User: The target's only tryptophan lies in a loop near its C-terminus, at a site built largely of nonpolar helix residues. The protein is a PucR family transcriptional regulator from Actinomycetes, possibly just one domain of it, and the binder is a nanobody.

Target sequence: MTTVLSPLLEARGGPESLLGTLEAVFASQGNQTAAARRLGVSTRAVTYRLERIRRLTGFSPDDPTQRFTLETAVLGARLLDWPAHPLR

Starting nanobody: EVQLQASGGGFVQPGGSLRLSCAASGSTSSIYVMGWFRQAPGKEREFVSAINTRSSGSSYYADSVKGRFTISRDNSKNTVYLQMNSLRAEDTATYYCAPLDPFVSISAYKYWGQGTQVTVSS

Structure prediction before any mutation:
């Protein structure tokens, strides 16, 4: 079974800031400054969190196919209230 | 193994309506979220809408279809519906349903099937 978002559970401080960052970036069509504004953090913080996501998951939001994979996984996670409701 | 069958496509004029169905059979107990996707020739597959089929019934829509499309579920039939109103030429595509899972790459999903064709032309 391929695991897309499960590695985010290993993030120090929990996965929520990273999941929220992905959502904001996807809602902003990849614009990190706009995502930072949505999140109330600096653009540097967004860039840093995206790099952590890439390192943890192996998927880069800069690649269109990998971004689609991340986006659909995040949508599924939010609709399931994951990881607050663990599925596995 | 789960089997997903999308149906209900057809030919309509701009402004028309269609209702798509996605029926799930087989090992459906592990499917908690169902999504609609579409792909026009020469374009990448895109997300349309999704619904939590288990607990909350929460739904989500791509910006391009908000206010025009409505997703719903009938859990007694293991079926999800997509009501498409105010159809436009840009909605022309093959529509697919698939489960959304935060653990599985969408590009590796085996559940895509043949889809159902929606054609909107004047």
């Amino acid at each position: 079974m391929t695991t897309v978002l499960s590695p985010l559970l290993e993030a120090r401080g929990g996965p929520e800031s990273l999941l929220g960052t992905l959502e904001a970036v996807f809602a902003s069509q990849g614009n990190q400054t706009a995502a930072a504004r949505r999140l109330g953090v600096s653009t540097r913080a967004v860039t840093y969190r995206l790099e952590r996501i890439r390192r943890l998951t192996g998927f880069s939001p800069d690649d269109p196919t990998q971004r689609f994979t991340l986006e659909t996984a995040v949508l599924g996670a939010r609709l399931l209230d994951w990881p607050a409701h663990p599925l596995r | 193994e789960v089997q997903l069958q999308a149906s209900g496509g057809g030919f309509v004029q701009p402004g028309g309506s269609l209702r798509l169905s996605c029926a799930a059979s087989g090992s459906t107990s592990s499917i908690y979220v169902m999504g609609w996707f579409r792909q026009a020739p020469g374009k990448e597959r895109e997300f349309v809408s999704a619904i939590n089929t288990r607990s909350s019934g929460s739904s989500y829509y791509a910006d391009s279809v908000k206010g025009r499309f409505t997703i719903s579920r009938d859990n007694s039939k293991n079926t999800v519906y997509l009501q498409m109103n105010s159809l436009r030429a840009e909605d022309t595509a093959t529509y697919y349903c698939a489960p959304l899972d935060p653990f599985v790459s969408i590009s590796a999903y085996k559940y895509w099937g043949q889809g159902t064709q929606v054609t909107v032309s004047s």

How do they fit together?

Model: Every structure and effect here is a prediction, with no binding measurements behind it. Numbering runs sequentially along each chain, without an antibody scheme.

That tryptophan, target W82, meets F103 of the binder's CDR3. Binder P102 and F103 form backbone hydrogen bonds with target L5 and V4. Binder F37 and I106 cover target F68 and T72, while binder Y32, V33, F47 and Y60 lie along target L75, L79, L80 and L87. This design is the first baseline, and each variant is compared with the baseline of the moment.

User: Binder S105, in CDR3, hydrogen-bonds to target T69. What does S105D do?

Model: It scores above the start and becomes the baseline. Aspartate keeps the bond to T69 and also rests against that residue and target F59. Its extra length probably fills the spot better while still offering the threonine an acceptor.

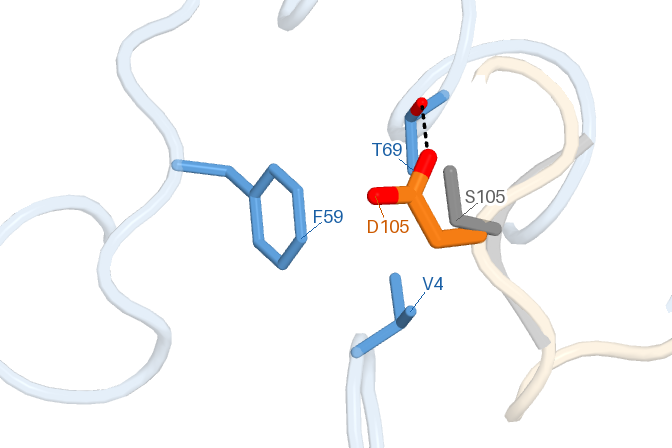
Binder edit S105D beside target V4, F59 and T69, with the old side chain gray, the new one orange and target residues blue. In every panel, a dashed line is a polar contact in that particular model; the text counts only contacts that most of the models share.

User: In CDR3, P102 bonds to the backbone of target L5 and nestles among L5, A77, W82 and L87. What about P102G?

Model: The variant is a poorer predicted binder. Glycine only grazes target M1, T2, T3 and L87, and the L5 bond is gone. Binder L100, F103 and S107 also lose contacts with target L75, S6 and T69, respectively. Proline's ring likely both fills this hollow and holds the loop in shape.

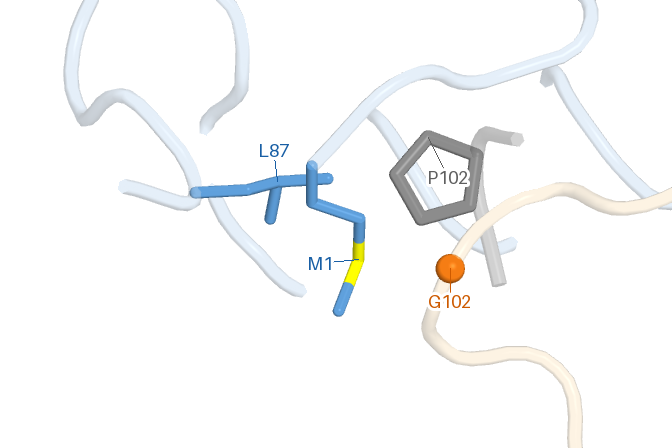
P102G with target M1 and L87, the old binder laid onto the new pose.

User: CDR3's I106 lies against target F68 and T72. How does I106T fare?

Model: It scores below the baseline. Threonine hydrogen-bonds to T72 but gives up the close fit with F68. Binder W112 now meets F68, and the backbone of binder S107 bonds to target T69, yet these gains apparently cannot replace a larger nonpolar side chain.

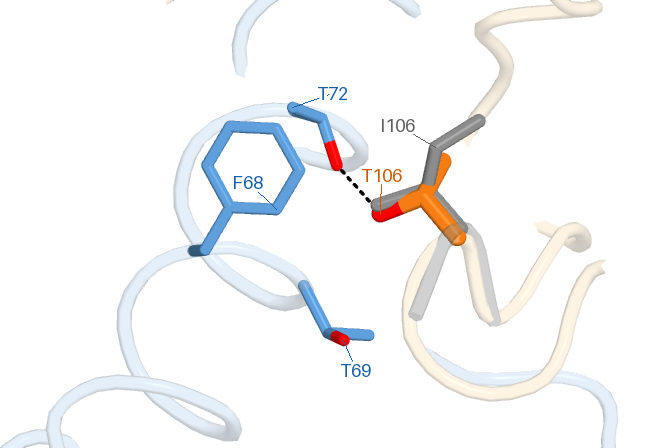
I106T with target F68, T69 and T72.

User: Binder D105 touches target F59 and T69 and bonds to the latter. And with D105M?

Model: That gives a poorer predicted binder. Methionine retains F59 but loses T69, while binder Y60 gains contact with target L79. The missing hydrogen bond is the likely cost.

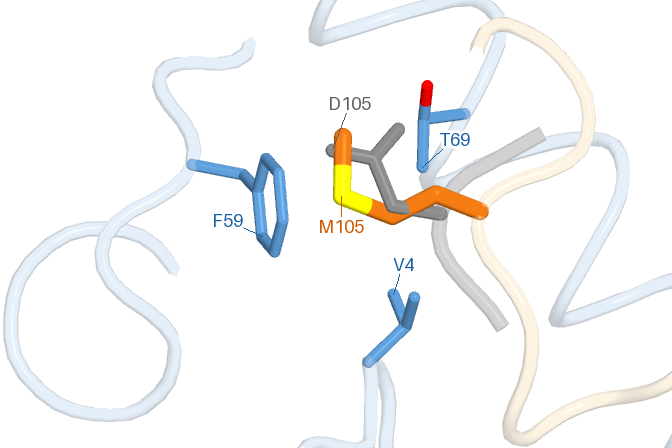
D105M with target V4, F59 and T69.

User: In CDR2, N52 hydrogen-bonds to the backbone of target L79. What happens with N52F?

Model: It scores far below the baseline, and the prediction settles on no reliable binding arrangement. Phenylalanine cannot make that bond and may be too bulky here, though there are no trustworthy contacts to confirm either explanation.

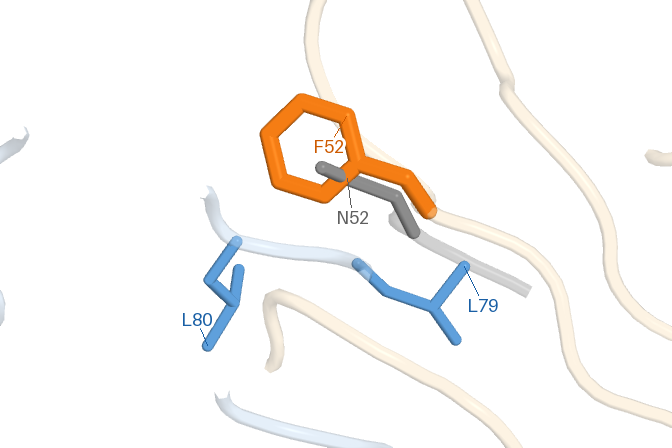
N52F with target L79 and L80.

User: L100, in CDR3, sits against target T72 and L75. How does L100V compare?

Model: This is a better predicted binder, so the baseline now carries S105D+L100V. Valine meets the same residues, which leaves the gain unexplained by contacts. A shorter, beta-branched side chain may suit the base of the loop.

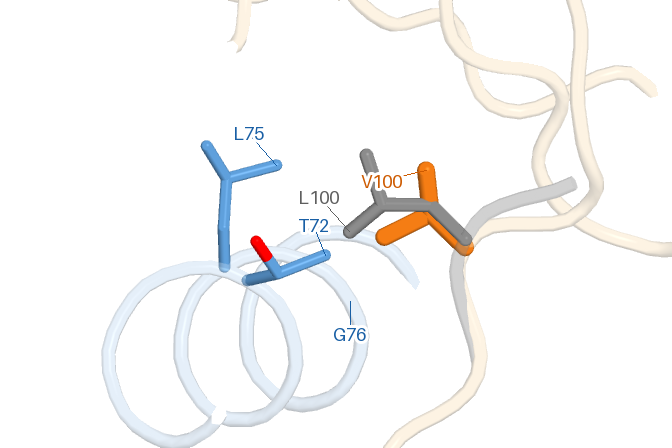
L100V with target T72, L75 and G76.

User: CDR2's A50 only brushes target L79. What comes of A50I?

Model: The variant scores below the baseline. Isoleucine reaches target L75 and L79, but binder N52 trades its hydrogen bond to L79 for simple contact, and binder V100 loses target T72. The added bulk seems to disturb its neighbours.

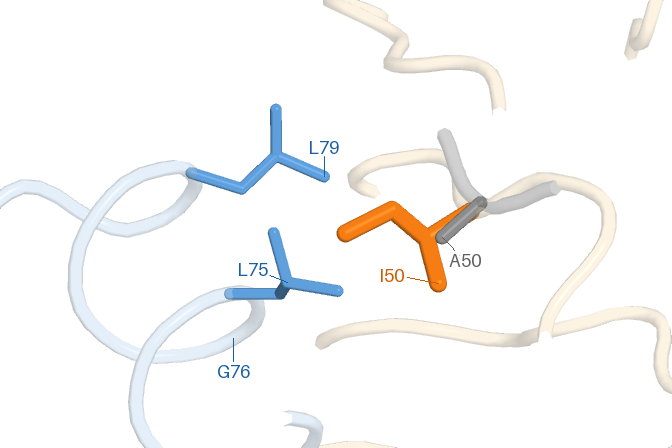
A50I with target L75, G76 and L79.

User: Back at binder D105, with its F59 contact and T69 bond on the target, what does D105V do?

Model: It makes a poorer predicted binder. Valine leans on target V4 and F59 and lets go of T69. As with methionine, nonpolar contact does not appear to make up for the bond.

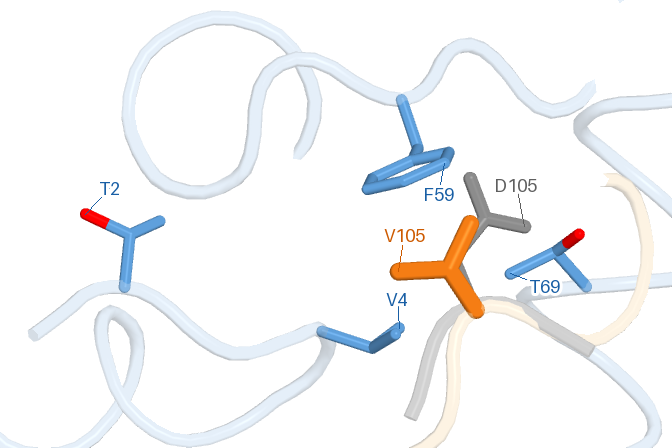
D105V with target T2, V4, F59 and T69.

User: In CDR1, S30 makes glancing contact with target R88. What about S30G?

Model: It scores about level with the baseline, which stays as it is. Glycine has no consistent contact with the target, suggesting that serine contributes little at this edge.

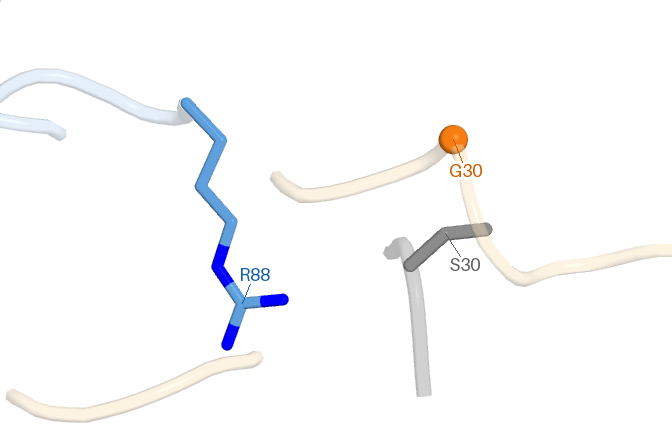
S30G with target R88.

User: How does I106L compare, given that the binder's isoleucine covers target F68 and T72?

Model: The two score about the same, and isoleucine stays. Leucine covers the same pair, although binder V100 loses target T72. Nonpolar bulk seems to matter more here than exact branching.

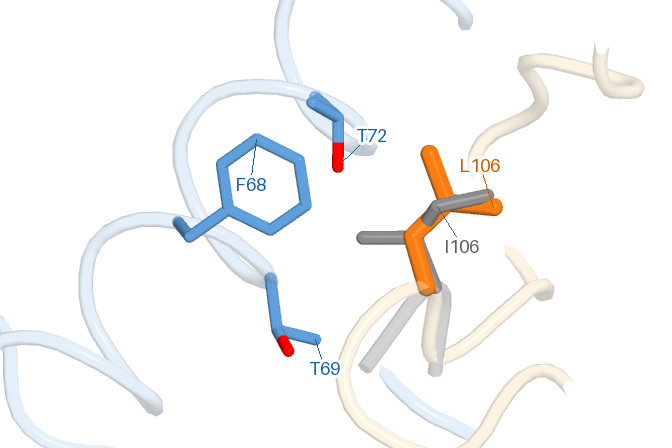
I106L with target F68, T69 and T72.

User: D105S restores the binder's original serine, replacing the aspartate that lies against target F59 and T69. Where does it land?

Model: Below the baseline. Serine still bonds to T69 but loses the snug fit against it and F59. Binder V100 also parts from target T72, and binder P102 from target W82. Taken with methionine and valine, this suggests the position needs both the bond and the fit.

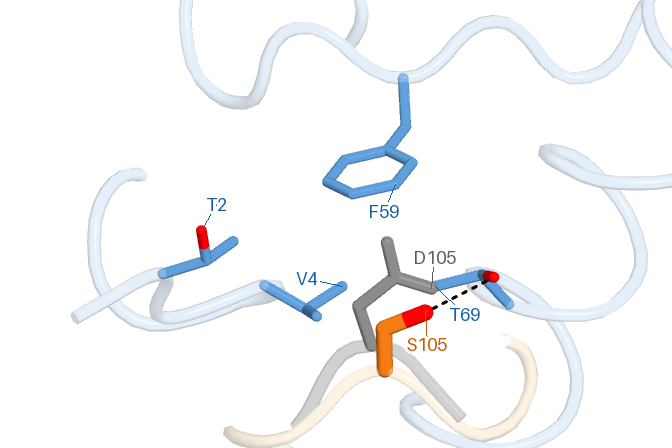
D105S with target T2, V4, F59 and T69.

User: What if I106K puts lysine where the binder's isoleucine meets target F68 and T72?

Model: The result is a far poorer predicted binder, with no dependable placement on the target. Burying a charge against this largely nonpolar patch is probably too costly.

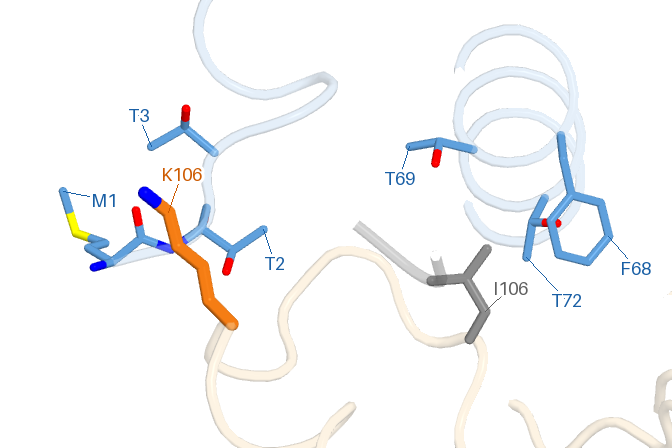
I106K laid onto the earlier design's pose, with target residues including F68, T69 and T72.

User: Binder P102 now sits among target L5, G76, A77, L80 and W82, still bonded to the L5 backbone. What does P102I do?

Model: It scores far below the baseline. Isoleucine touches target T3, A73, G76, A77, W82 and L87, but loses L80 and L5, including the bond. Binder F103 also slips off W82. Being nonpolar is apparently not enough without proline's shape and backbone constraint.

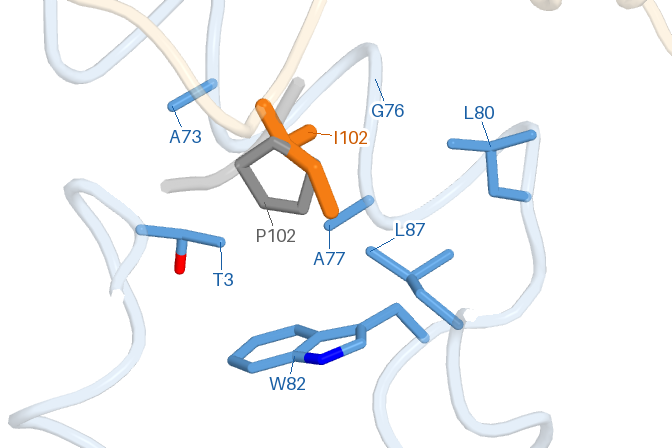
P102I with target T3, A73, G76, A77, L80, W82 and L87.

User: And P102N, replacing the same proline between target L5 and W82?

Model: It too is a far poorer predicted binder, and its position on the target is uncertain. Asparagine lacks the ring and would bring a polar amide into a greasy hollow, either of which could be responsible.

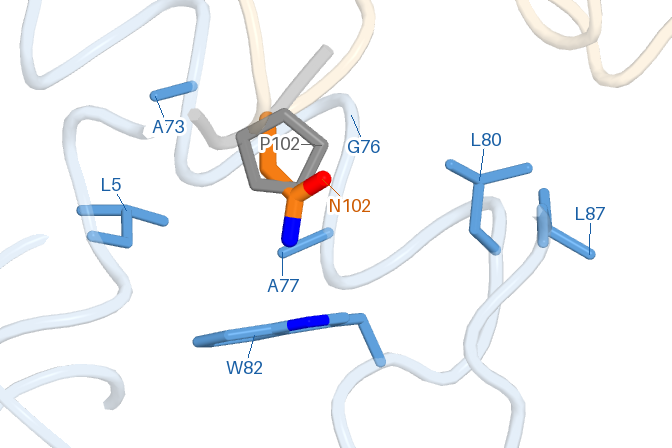
P102N with target L5, A73, G76, A77, L80, W82 and L87.

User: V104, in CDR3, lightly touches target V4 and T69. How does V104K fare?

Model: It scores roughly even, so the baseline keeps valine. Lysine skims target T2, V4 and T69, while binder P102 loses target W82 and binder S107 loses a bond to T69. This position is probably exposed enough to tolerate a charge.

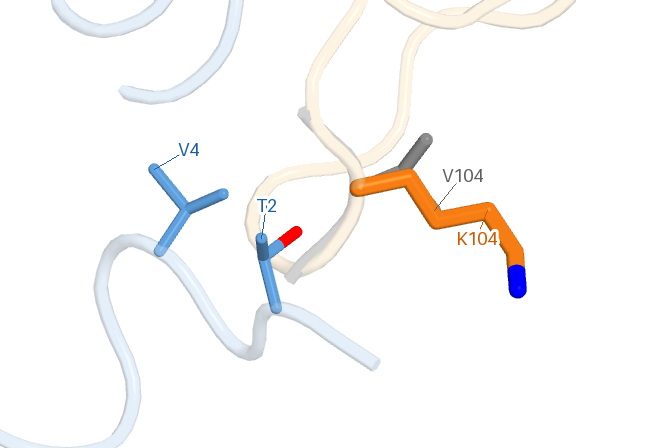
V104K with target T2 and V4.

User: CDR3's D101 just grazes target A73. What is the effect of D101G?

Model: It scores above the baseline and is carried forward alongside S105D+L100V. Glycine makes only faint contact with target A73 and G76, and binder V100 loses target T72, so contacts do not explain the gain. Removing a charge beside a nonpolar helix face may help, as may extra backbone freedom ahead of the proline.

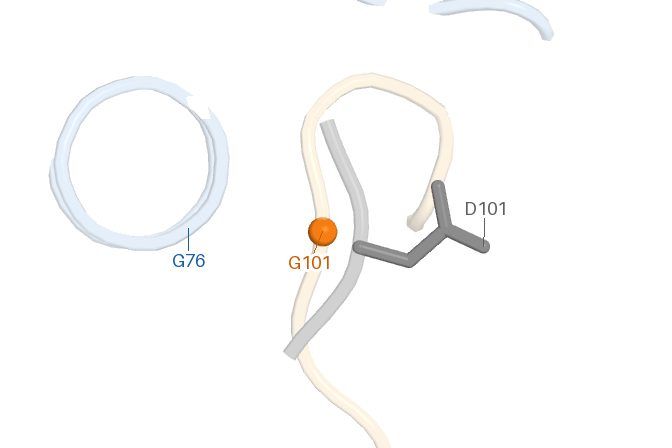
D101G with target G76.

User: With G101 in place, binder I106 still covers target F68 and T72. What does I106T do here?

Model: Again it is a poorer predicted binder. This time threonine touches both residues and hydrogen-bonds to T72. Even so, it presumably covers the patch less well than isoleucine or leucine.

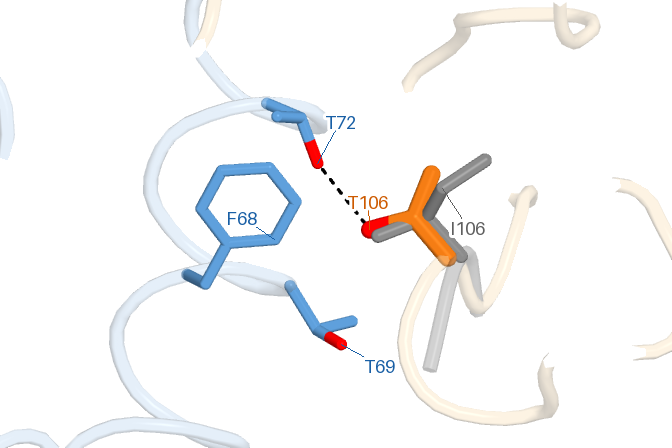
I106T on the G101 baseline, with target F68, T69 and T72.

User: And D105S on this baseline, where the binder's aspartate still meets target F59 and bonds to T69?

Model: It falls far below the baseline. Serine holds no lasting contact, and the interface shifts. Binder R45 meets target F68, and the backbones of binder G101 and P102 bond to target T72 and T3. Meanwhile binder Y60, P102 and F103 lose target L79, L87 and S6, respectively. A loop loosened by glycine may depend more on aspartate as an anchor.

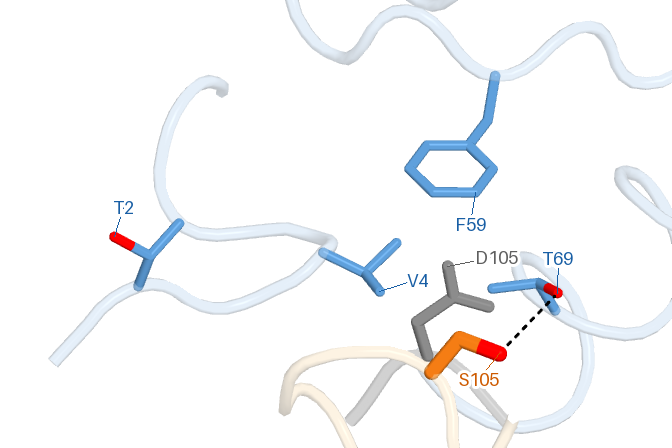
D105S on the G101 baseline, with target T2, V4, F59 and T69.

User: Which design comes out best overall?

Model: The one carrying L100V+D101G+S105D, all in CDR3. It scores far above the start and has a confidently predicted interface.

Final sequence: EVQLQASGGGFVQPGGSLRLSCAASGSTSSIYVMGWFRQAPGKEREFVSAINTRSSGSSYYADSVKGRFTISRDNSKNTVYLQMNSLRAEDTATYYCAPVGPFVDISAYKYWGQGTQVTVSS

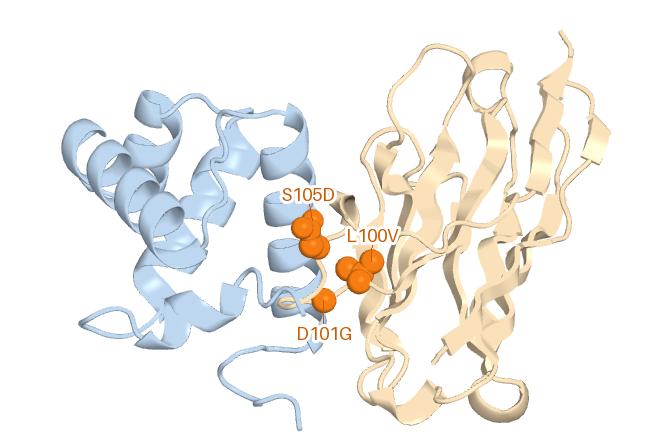
The final complex, with the target pale blue, the binder pale orange and side chains that differ from the start as orange spheres.

User: What does this target want from a binder?

Model: The predictions favor nonpolar coverage secured by a few well-placed hydrogen bonds. In the binder, they favor proline at 102, bonded to target L5 and tucked against W82, and aspartate at 105, reaching target F59 and T69. Position 106 suits isoleucine or leucine over target F68 and T72. In CDR2, they favor a small residue at 50 and asparagine at 52 for the backbone of target L79.

Valine at 100 and glycine at 101 are preferred for less certain reasons, while 30 and 104 tolerate the edits tried. Binder Y32, V33, F37, F47, Y60 and F103 supply further nonpolar contact and S107 bonds to target T69, but none of these is tested by an edit.

The predictions argue against replacing P102, adding bulk at 50 or 52, putting serine or a nonpolar side chain at 105, and placing a polar or charged one at 106.